The target was an AbrB/MazE/SpoVT family DNA-binding domain-containing protein from Halobacteria.

Target sequence: MSEDAGVVTISKNGSVTIPAEVREVLSVKDQEALLRLPHVEVAERSDGGSSDRVESAGIVKMSEEGVVVIPVEVRTLLGIKGEKTYIRLKNISVGKKLSGGDGSE

Starting minibinder sequence: SGEEEYRRALREVLEEEDPELADAADELYEQPEKNPPIKAGNEQYQGLSPKERKEFLEEFKEFIKPMIREYIKRKKEGENQ

Structure prediction before any mutation:
């Protein structure tokens, strides 16, 4: 199962919060998880053709609060390193839920 | 080093399935502009516990295999020209 998050804010250090409704649909609310982020797009503009400002972020760890960090290699290639701006995340899916290891320990 | 550990661990899981994938992944590690997830994976790997690292590598292998196969295909097409 995959889900689009639409347009989200990315901080200067690459932090993004996955929207709560997306986390609920993916069954990862209040849950550490490994997410697949195959499509990270600069949200400034998306025309009807191929965008040259799209990169794959690979597998990232999401905190229980829904926060991921887009890797610096990806942000550099997208030209948004050090910027607070907007991105679009498409086809987000869960690779693995991590709380099965009892986060209390 | 942590980067050496990640590259060795990634190579190991890929090589078990297909040595050609492992060799290509080593090449792509040095070419982040062609496949950013492979090099970017080191940052994620270092922040994980040993158990999480195993789970990460399993998921990461399946995620990047199609991208690696596409790279291999294009490389072979270039060699035939």
């Amino acid at each position: 199962m995959s889900e689009d998050a639409g347009v989200v804010t990315i901080s200067k250090n690459g932090s993004v919060t996955i929207p709560a409704e997306v986390r609920e649909v993916l069954s990862v609310k209040d849950q550490e998880a490994l997410l697949r982020l195959p499509h990270v797009e600069v949200a400034e503009r998306s025309d009807g053709g191929s965008s040259d400002r799209v990169e794959s972020a690979g597998i990232v760890k999401m905190s229980e609060e829904g926060v991921v960090v887009i890797p610096v290699e990806v942000r550099t290639l997208l030209g948004i390193k050090g910027e607070k701006t907007y991105i679009r995340l498409k086809n987000i899916s869960v690779g693995k839920k991590l709380s099965g290891g009892d986060g209390s320990e | 080093s942590g980067e050496e550990e990640y590259r060795r661990a990634l190579r190991e899981v890929l090589e078990e399935e297909d040595p050609e994938l492992a060799d290509a992944a080593d090449e792509l590690y040095e070419q982040p502009e062609k496949n950013p997830p492979i090099k970017a994976g080191n940052e994620q790997y270092q922040g994980l516990s040993p158990k999480e690292r195993k789970e990460f590598l399993e998921e990461f292998k399946e995620f990047i295999k199609p991208m690696i196969r596409e790279y291999i295909k294009r490389k072979k097409e270039g060699e035939n020209q």

All structures and outcomes described here were computed, and none was measured.

The first design introduced F60R into the starting binder, which served as the initial template. F60, in binder helix 4, lay against target I59. Predicted affinity decreased sharply. The complex could not be modelled reliably, so no new contacts could be assigned, but a charged side chain was probably a poor partner for the nonpolar isoleucine.

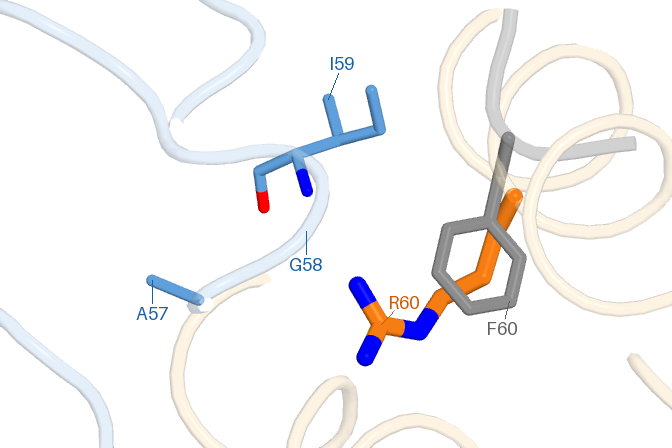
Binder mutation F60R near target A57, G58 and I59, with the old side chain in gray, the new one in orange and target residues in blue. Dashes in these pictures mark polar contacts in a single prediction; the text follows the consensus of the predictions, so the two can differ.

P37V changed a proline in binder helix 3 that contacted target S56, A57 and G58. This design scored above the template and replaced it. V37 touched only S56, while the neighboring binder residue P36 gained contacts with target E73 and V74. Exchanging the rigid ring for valine may have let this part of the helix settle more closely against the target.

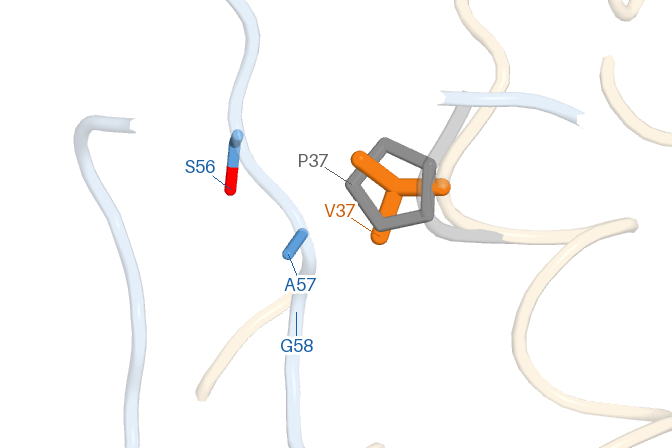
Binder mutation P37V with target S56, A57 and G58.

In binder helix 4, F63 spanned target R36, P38, G58 and I59. With F63M, predicted affinity decreased, and the template was kept. Methionine retained the other contacts but lost R36, suggesting that a flexible chain covered this patch less well than a broad aromatic ring, which can also interact favorably with arginine.

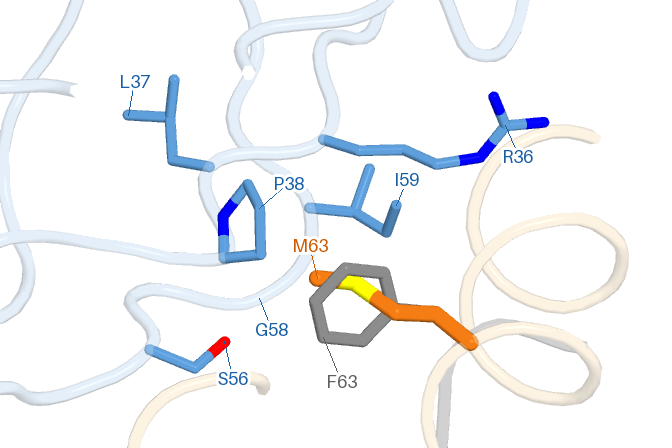
Binder mutation F63M with target R36, P38, G58 and I59.

E59V replaced a helix 4 glutamate that formed a salt bridge with target R36 and rested against target G95 and K96. The design scored about level with the template and was not adopted. Valine contacted target I59 and G95, so nonpolar packing may have offset the missing ion pair.

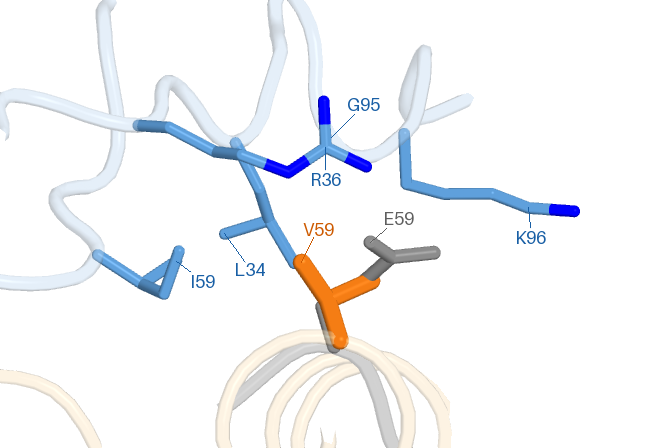
Binder mutation E59V with target R36, I59, G95 and K96.

A40R placed a long, charged side chain in binder helix 3, where alanine had touched target P71 and E73. The result scored far below the template. No dependable binding arrangement emerged, leaving crowding by the much larger residue as a plausible but unconfirmed cause.

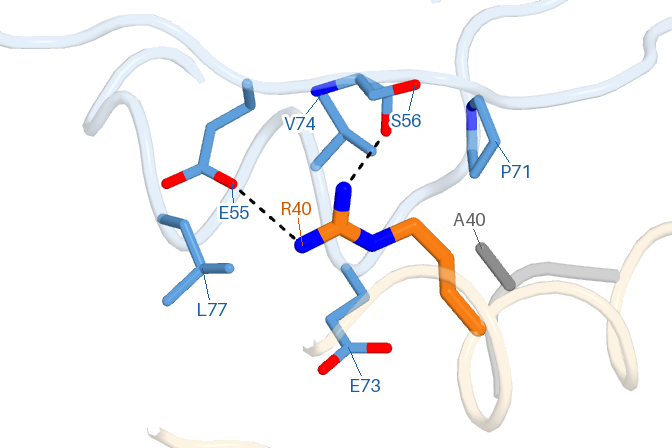
Binder mutation A40R with target P71, E73 and V74.

Binder E55, in helix 4, lay against target K96 without forming a salt bridge. When it was mutated (E55L), predicted affinity increased, and the design became the template, now carrying P37V and E55L. Leucine contacted the same lysine, so the list of partners did not explain the gain. It may have been a better match for the hydrocarbon portion of the lysine side chain.

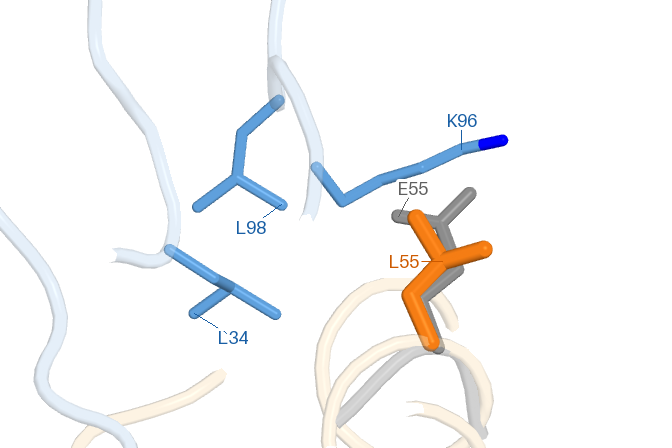
Binder mutation E55L with target L34, K96 and L98.

E59V was then tested in this template, where binder E59 paired with target R36 and touched target I59 and G95. Predicted affinity was essentially unchanged, and glutamate was retained. Valine preserved the I59 and G95 contacts, although binder F63 lost a contact with target S56. The salt bridge again appeared dispensable when the packing remained.

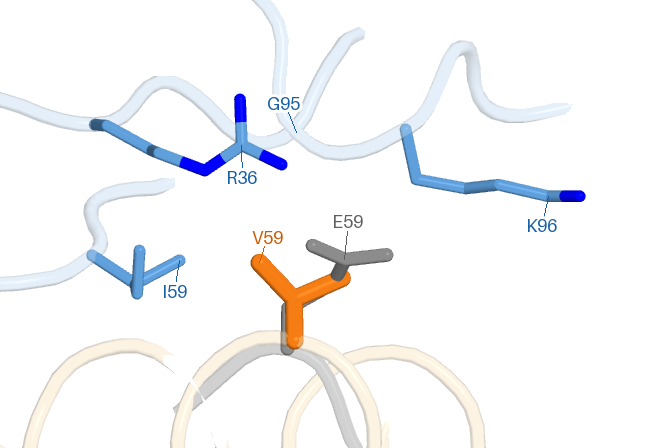
Binder mutation E59V with target R36, I59, G95 and K96.

Q44L altered a helix 3 glutamine that touched target V60 and hydrogen-bonded to the backbone of target K61 and V69. A large decrease in predicted affinity followed. Leucine contacted I59, V60 and K61 of the target but could form no side-chain hydrogen bonds. Its branched shape may have fitted poorly while offering too little in exchange for those bonds.

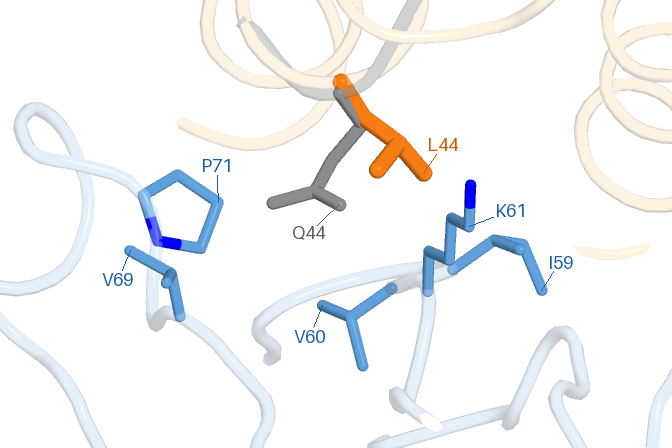
Binder mutation Q44L with target I59, V60, K61 and V69.

E59D shortened, by one methylene group, the binder side chain that bridged to target R36 and lay against target I59 and G95. This design scored well below the template. Aspartate kept the salt bridge and the G95 contact but no longer reached I59. Binder F63 also lost target S56, though that had been tolerated with valine. Taken together, the variants suggested that nonpolar contact with target I59 mattered more here than negative charge.

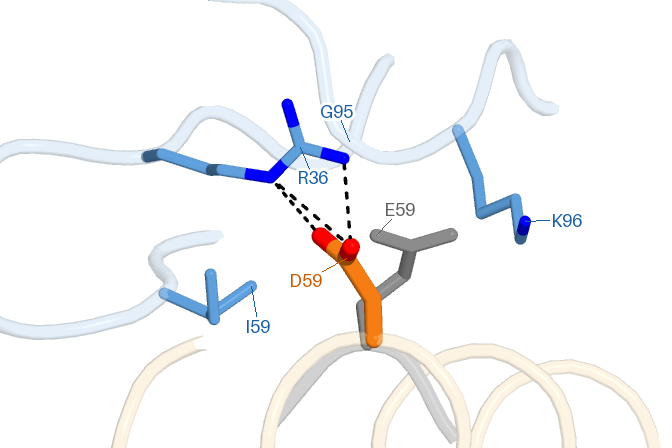
Binder mutation E59D with target R36, I59 and G95.

E33Y changed a binder loop residue that only grazed target L77. There was no appreciable change in predicted affinity, and the template stood. Tyrosine made equally marginal contact, so the position was probably too peripheral for an aromatic ring to help.

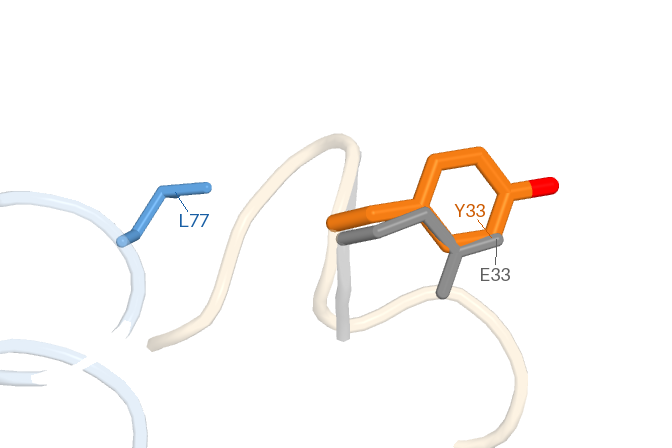
Binder mutation E33Y with target L77.

E52P was made in binder helix 4, where the glutamate formed a salt bridge with target K61, touched target L98 and sat near the like-charged target E32. It scored below the template. Proline gave up these interactions and merely brushed target G103. A new hydrogen bond from the binder G47 backbone to target K61, and a contact between binder L48 and target L34, did not make up the difference. The lost side-chain contacts or proline's constraint on the helix could have been responsible.

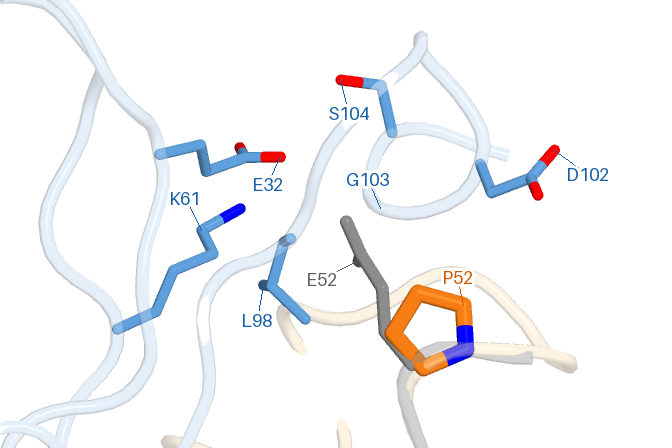
Binder mutation E52P with target E32, K61, L98 and G103.

F60Y added a hydroxyl group to the binder ring that rested on target I59. Predicted affinity decreased, though less than with arginine. Tyrosine kept the I59 contact and also reached target G58, so lost packing was not the explanation. Both substitutions were consistent with a site that disfavored polar groups.

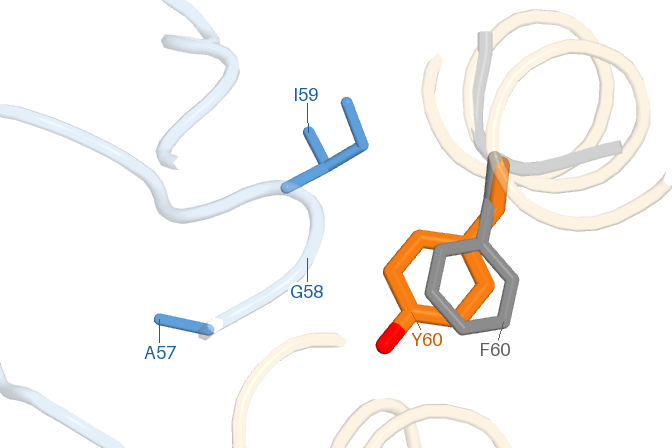
Binder mutation F60Y with target A57, G58 and I59.

E52K reversed the charge of the binder residue lying between target K61 and E32 and against target L98. The design scored on a par with the template and was not carried forward. Lysine formed a salt bridge with E32 instead of K61 and still touched L98. Elsewhere, the binder G47 backbone gained a hydrogen bond to target K61, while binder E43 lost one to the backbone of target V72. With a partner available for either charge, one ion pair seemed to substitute for the other.

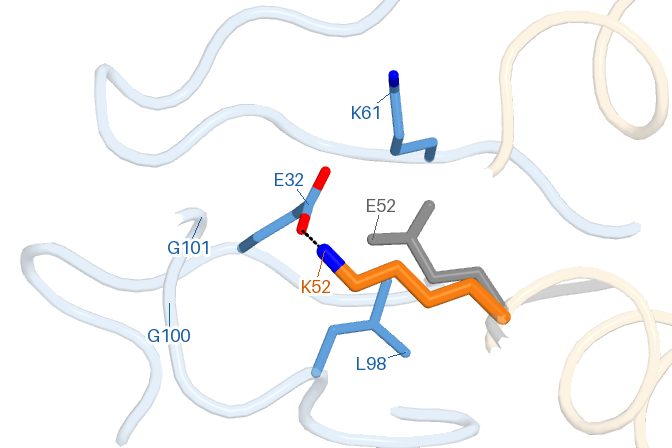
Binder mutation E52K with target E32, K61 and L98.

A40R was revisited in the template containing P37V and E55L, in which binder A40 still contacted target P71 and E73. Predicted affinity decreased steeply. This time the model placed arginine in a salt bridge with target E55, hydrogen-bonded to the backbone of target S56 and against target E73 and V74. Binder E43 and Q44 gained contact with target P71, but binder P36 lost target E73 and V74, and binder K39 lost target E73. The bulky side chain appeared to win its own interactions by disturbing the fit of helix 3.

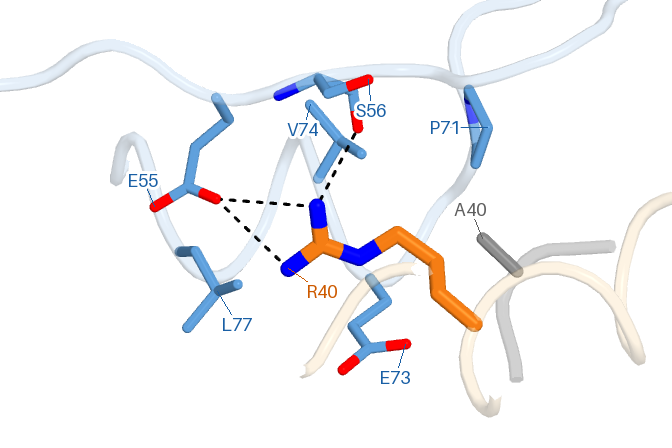
Binder mutation A40R with target E55, S56, P71, E73 and V74.

P36E replaced the helix 3 proline that nestled against target E73, V74 and L77. The score fell below that of the template. Glutamate retained only L77 and brought its charge close to target E55, and binder K39 lost contact with target E73. Reduced packing probably contributed, perhaps compounded by repulsion on this acidic surface.

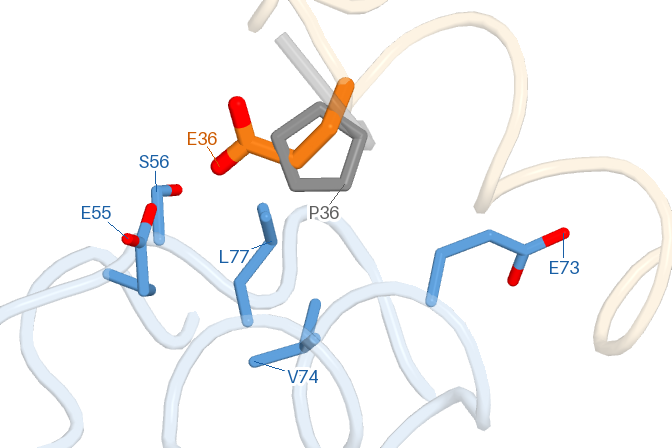
Binder mutation P36E with target E55, E73, V74 and L77.

A40G removed the binder methyl group that faced target P71 and E73. Predicted affinity increased, and this design became the template. Glycine made only slight contact with either residue, but binder V37 now reached target A57. In keeping with the arginine results, less bulk at this position may have allowed helix 3 to sit closer to the target.

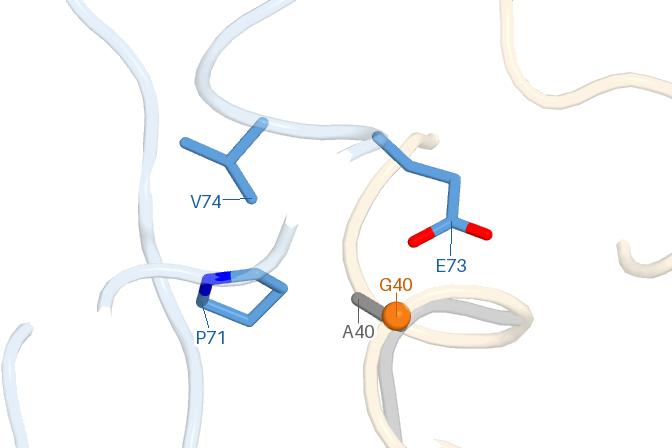
Binder mutation A40G with target P71, E73 and V74.

Q44M exchanged the binder glutamine, with its contact to target V60 and its hydrogen bonds to the target K61 and V69 backbone, for a residue of similar length. The two designs scored about the same, and glutamine was kept. Methionine lay against target V60 and P71 without those bonds, so their loss alone could not explain the leucine result. A flexible chain unbranched near its base and able to reach P71 apparently compensated where leucine could not.

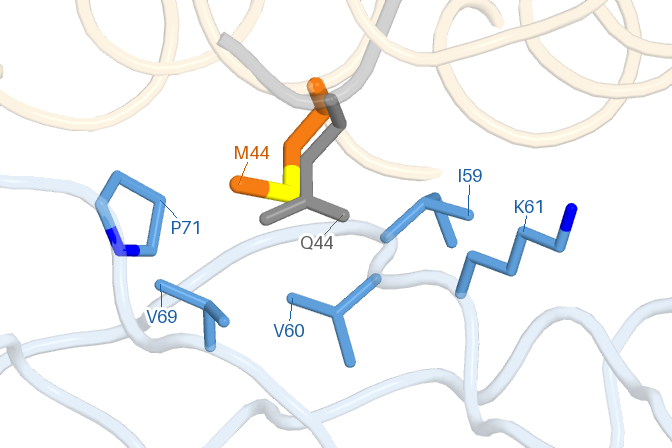
Binder mutation Q44M with target V60, K61, V69 and P71.

P36I put a branched, nonpolar side chain in place of the binder proline touching target E73, V74 and L77. It scored far below the template and was discarded. Isoleucine kept E73 and L77 but lost V74, and binder V37 lost target A57. Both replacements of P36 thus gave up V74, suggesting that proline's compact shape or backbone geometry mattered more than hydrophobicity alone.

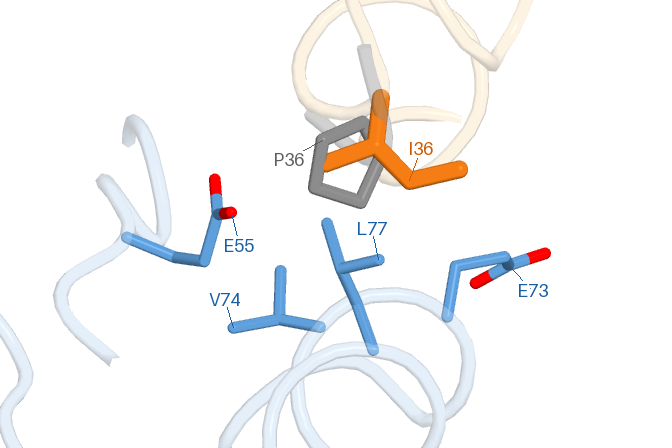
Binder mutation P36I with target E73, V74 and L77.

The best design overall combined P37V, A40G and E55L. It scored far above the starting binder, and its interface was predicted with confidence.

Final minibinder sequence: SGEEEYRRALREVLEEEDPELADAADELYEQPEKNPVIKGGNEQYQGLSPKERKLFLEEFKEFIKPMIREYIKRKKEGENQ

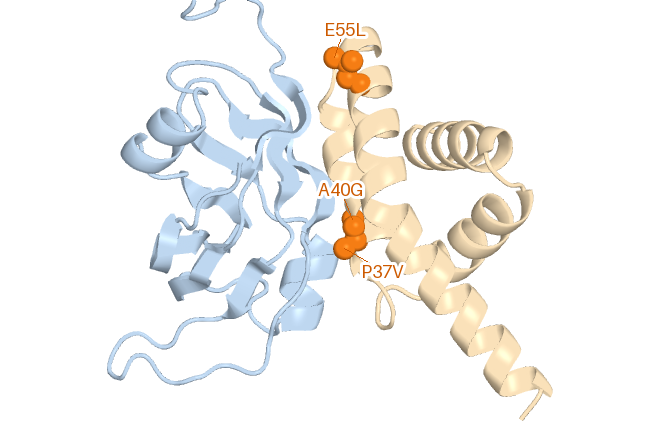
The final complex, with the target in pale blue, the binder in pale orange and the side chains that differ from the start as orange spheres.

The predictions favored a binder that covered the strand around target I59 with nonpolar groups from helix 4. Phenylalanine was preferred at binder positions 60 and 63, and F56 also touched target I59, although it was never varied. Binder position 59 accepted glutamate or valine, both of which reached that isoleucine. Leucine was favored at binder position 55, against target K96, while position 52 accepted a long side chain of either charge between target E32 and K61.

Along helix 3, the predictions favored a close fit, with proline at binder position 36 against target E73, V74 and L77, valine at 37 beside target S56 and A57, and glycine at 40 opposite target P71 and E73. Binder position 44 suited glutamine, for hydrogen bonds to the target backbone, or methionine, for packing. The binder changes to avoid, judged by predicted affinity, were glutamate or isoleucine at 36, arginine at 40, leucine at 44, proline at 52, aspartate at 59, polar groups at 60 and methionine at 63. Gaining or keeping a salt bridge did not rescue designs in which the surrounding packing was lost.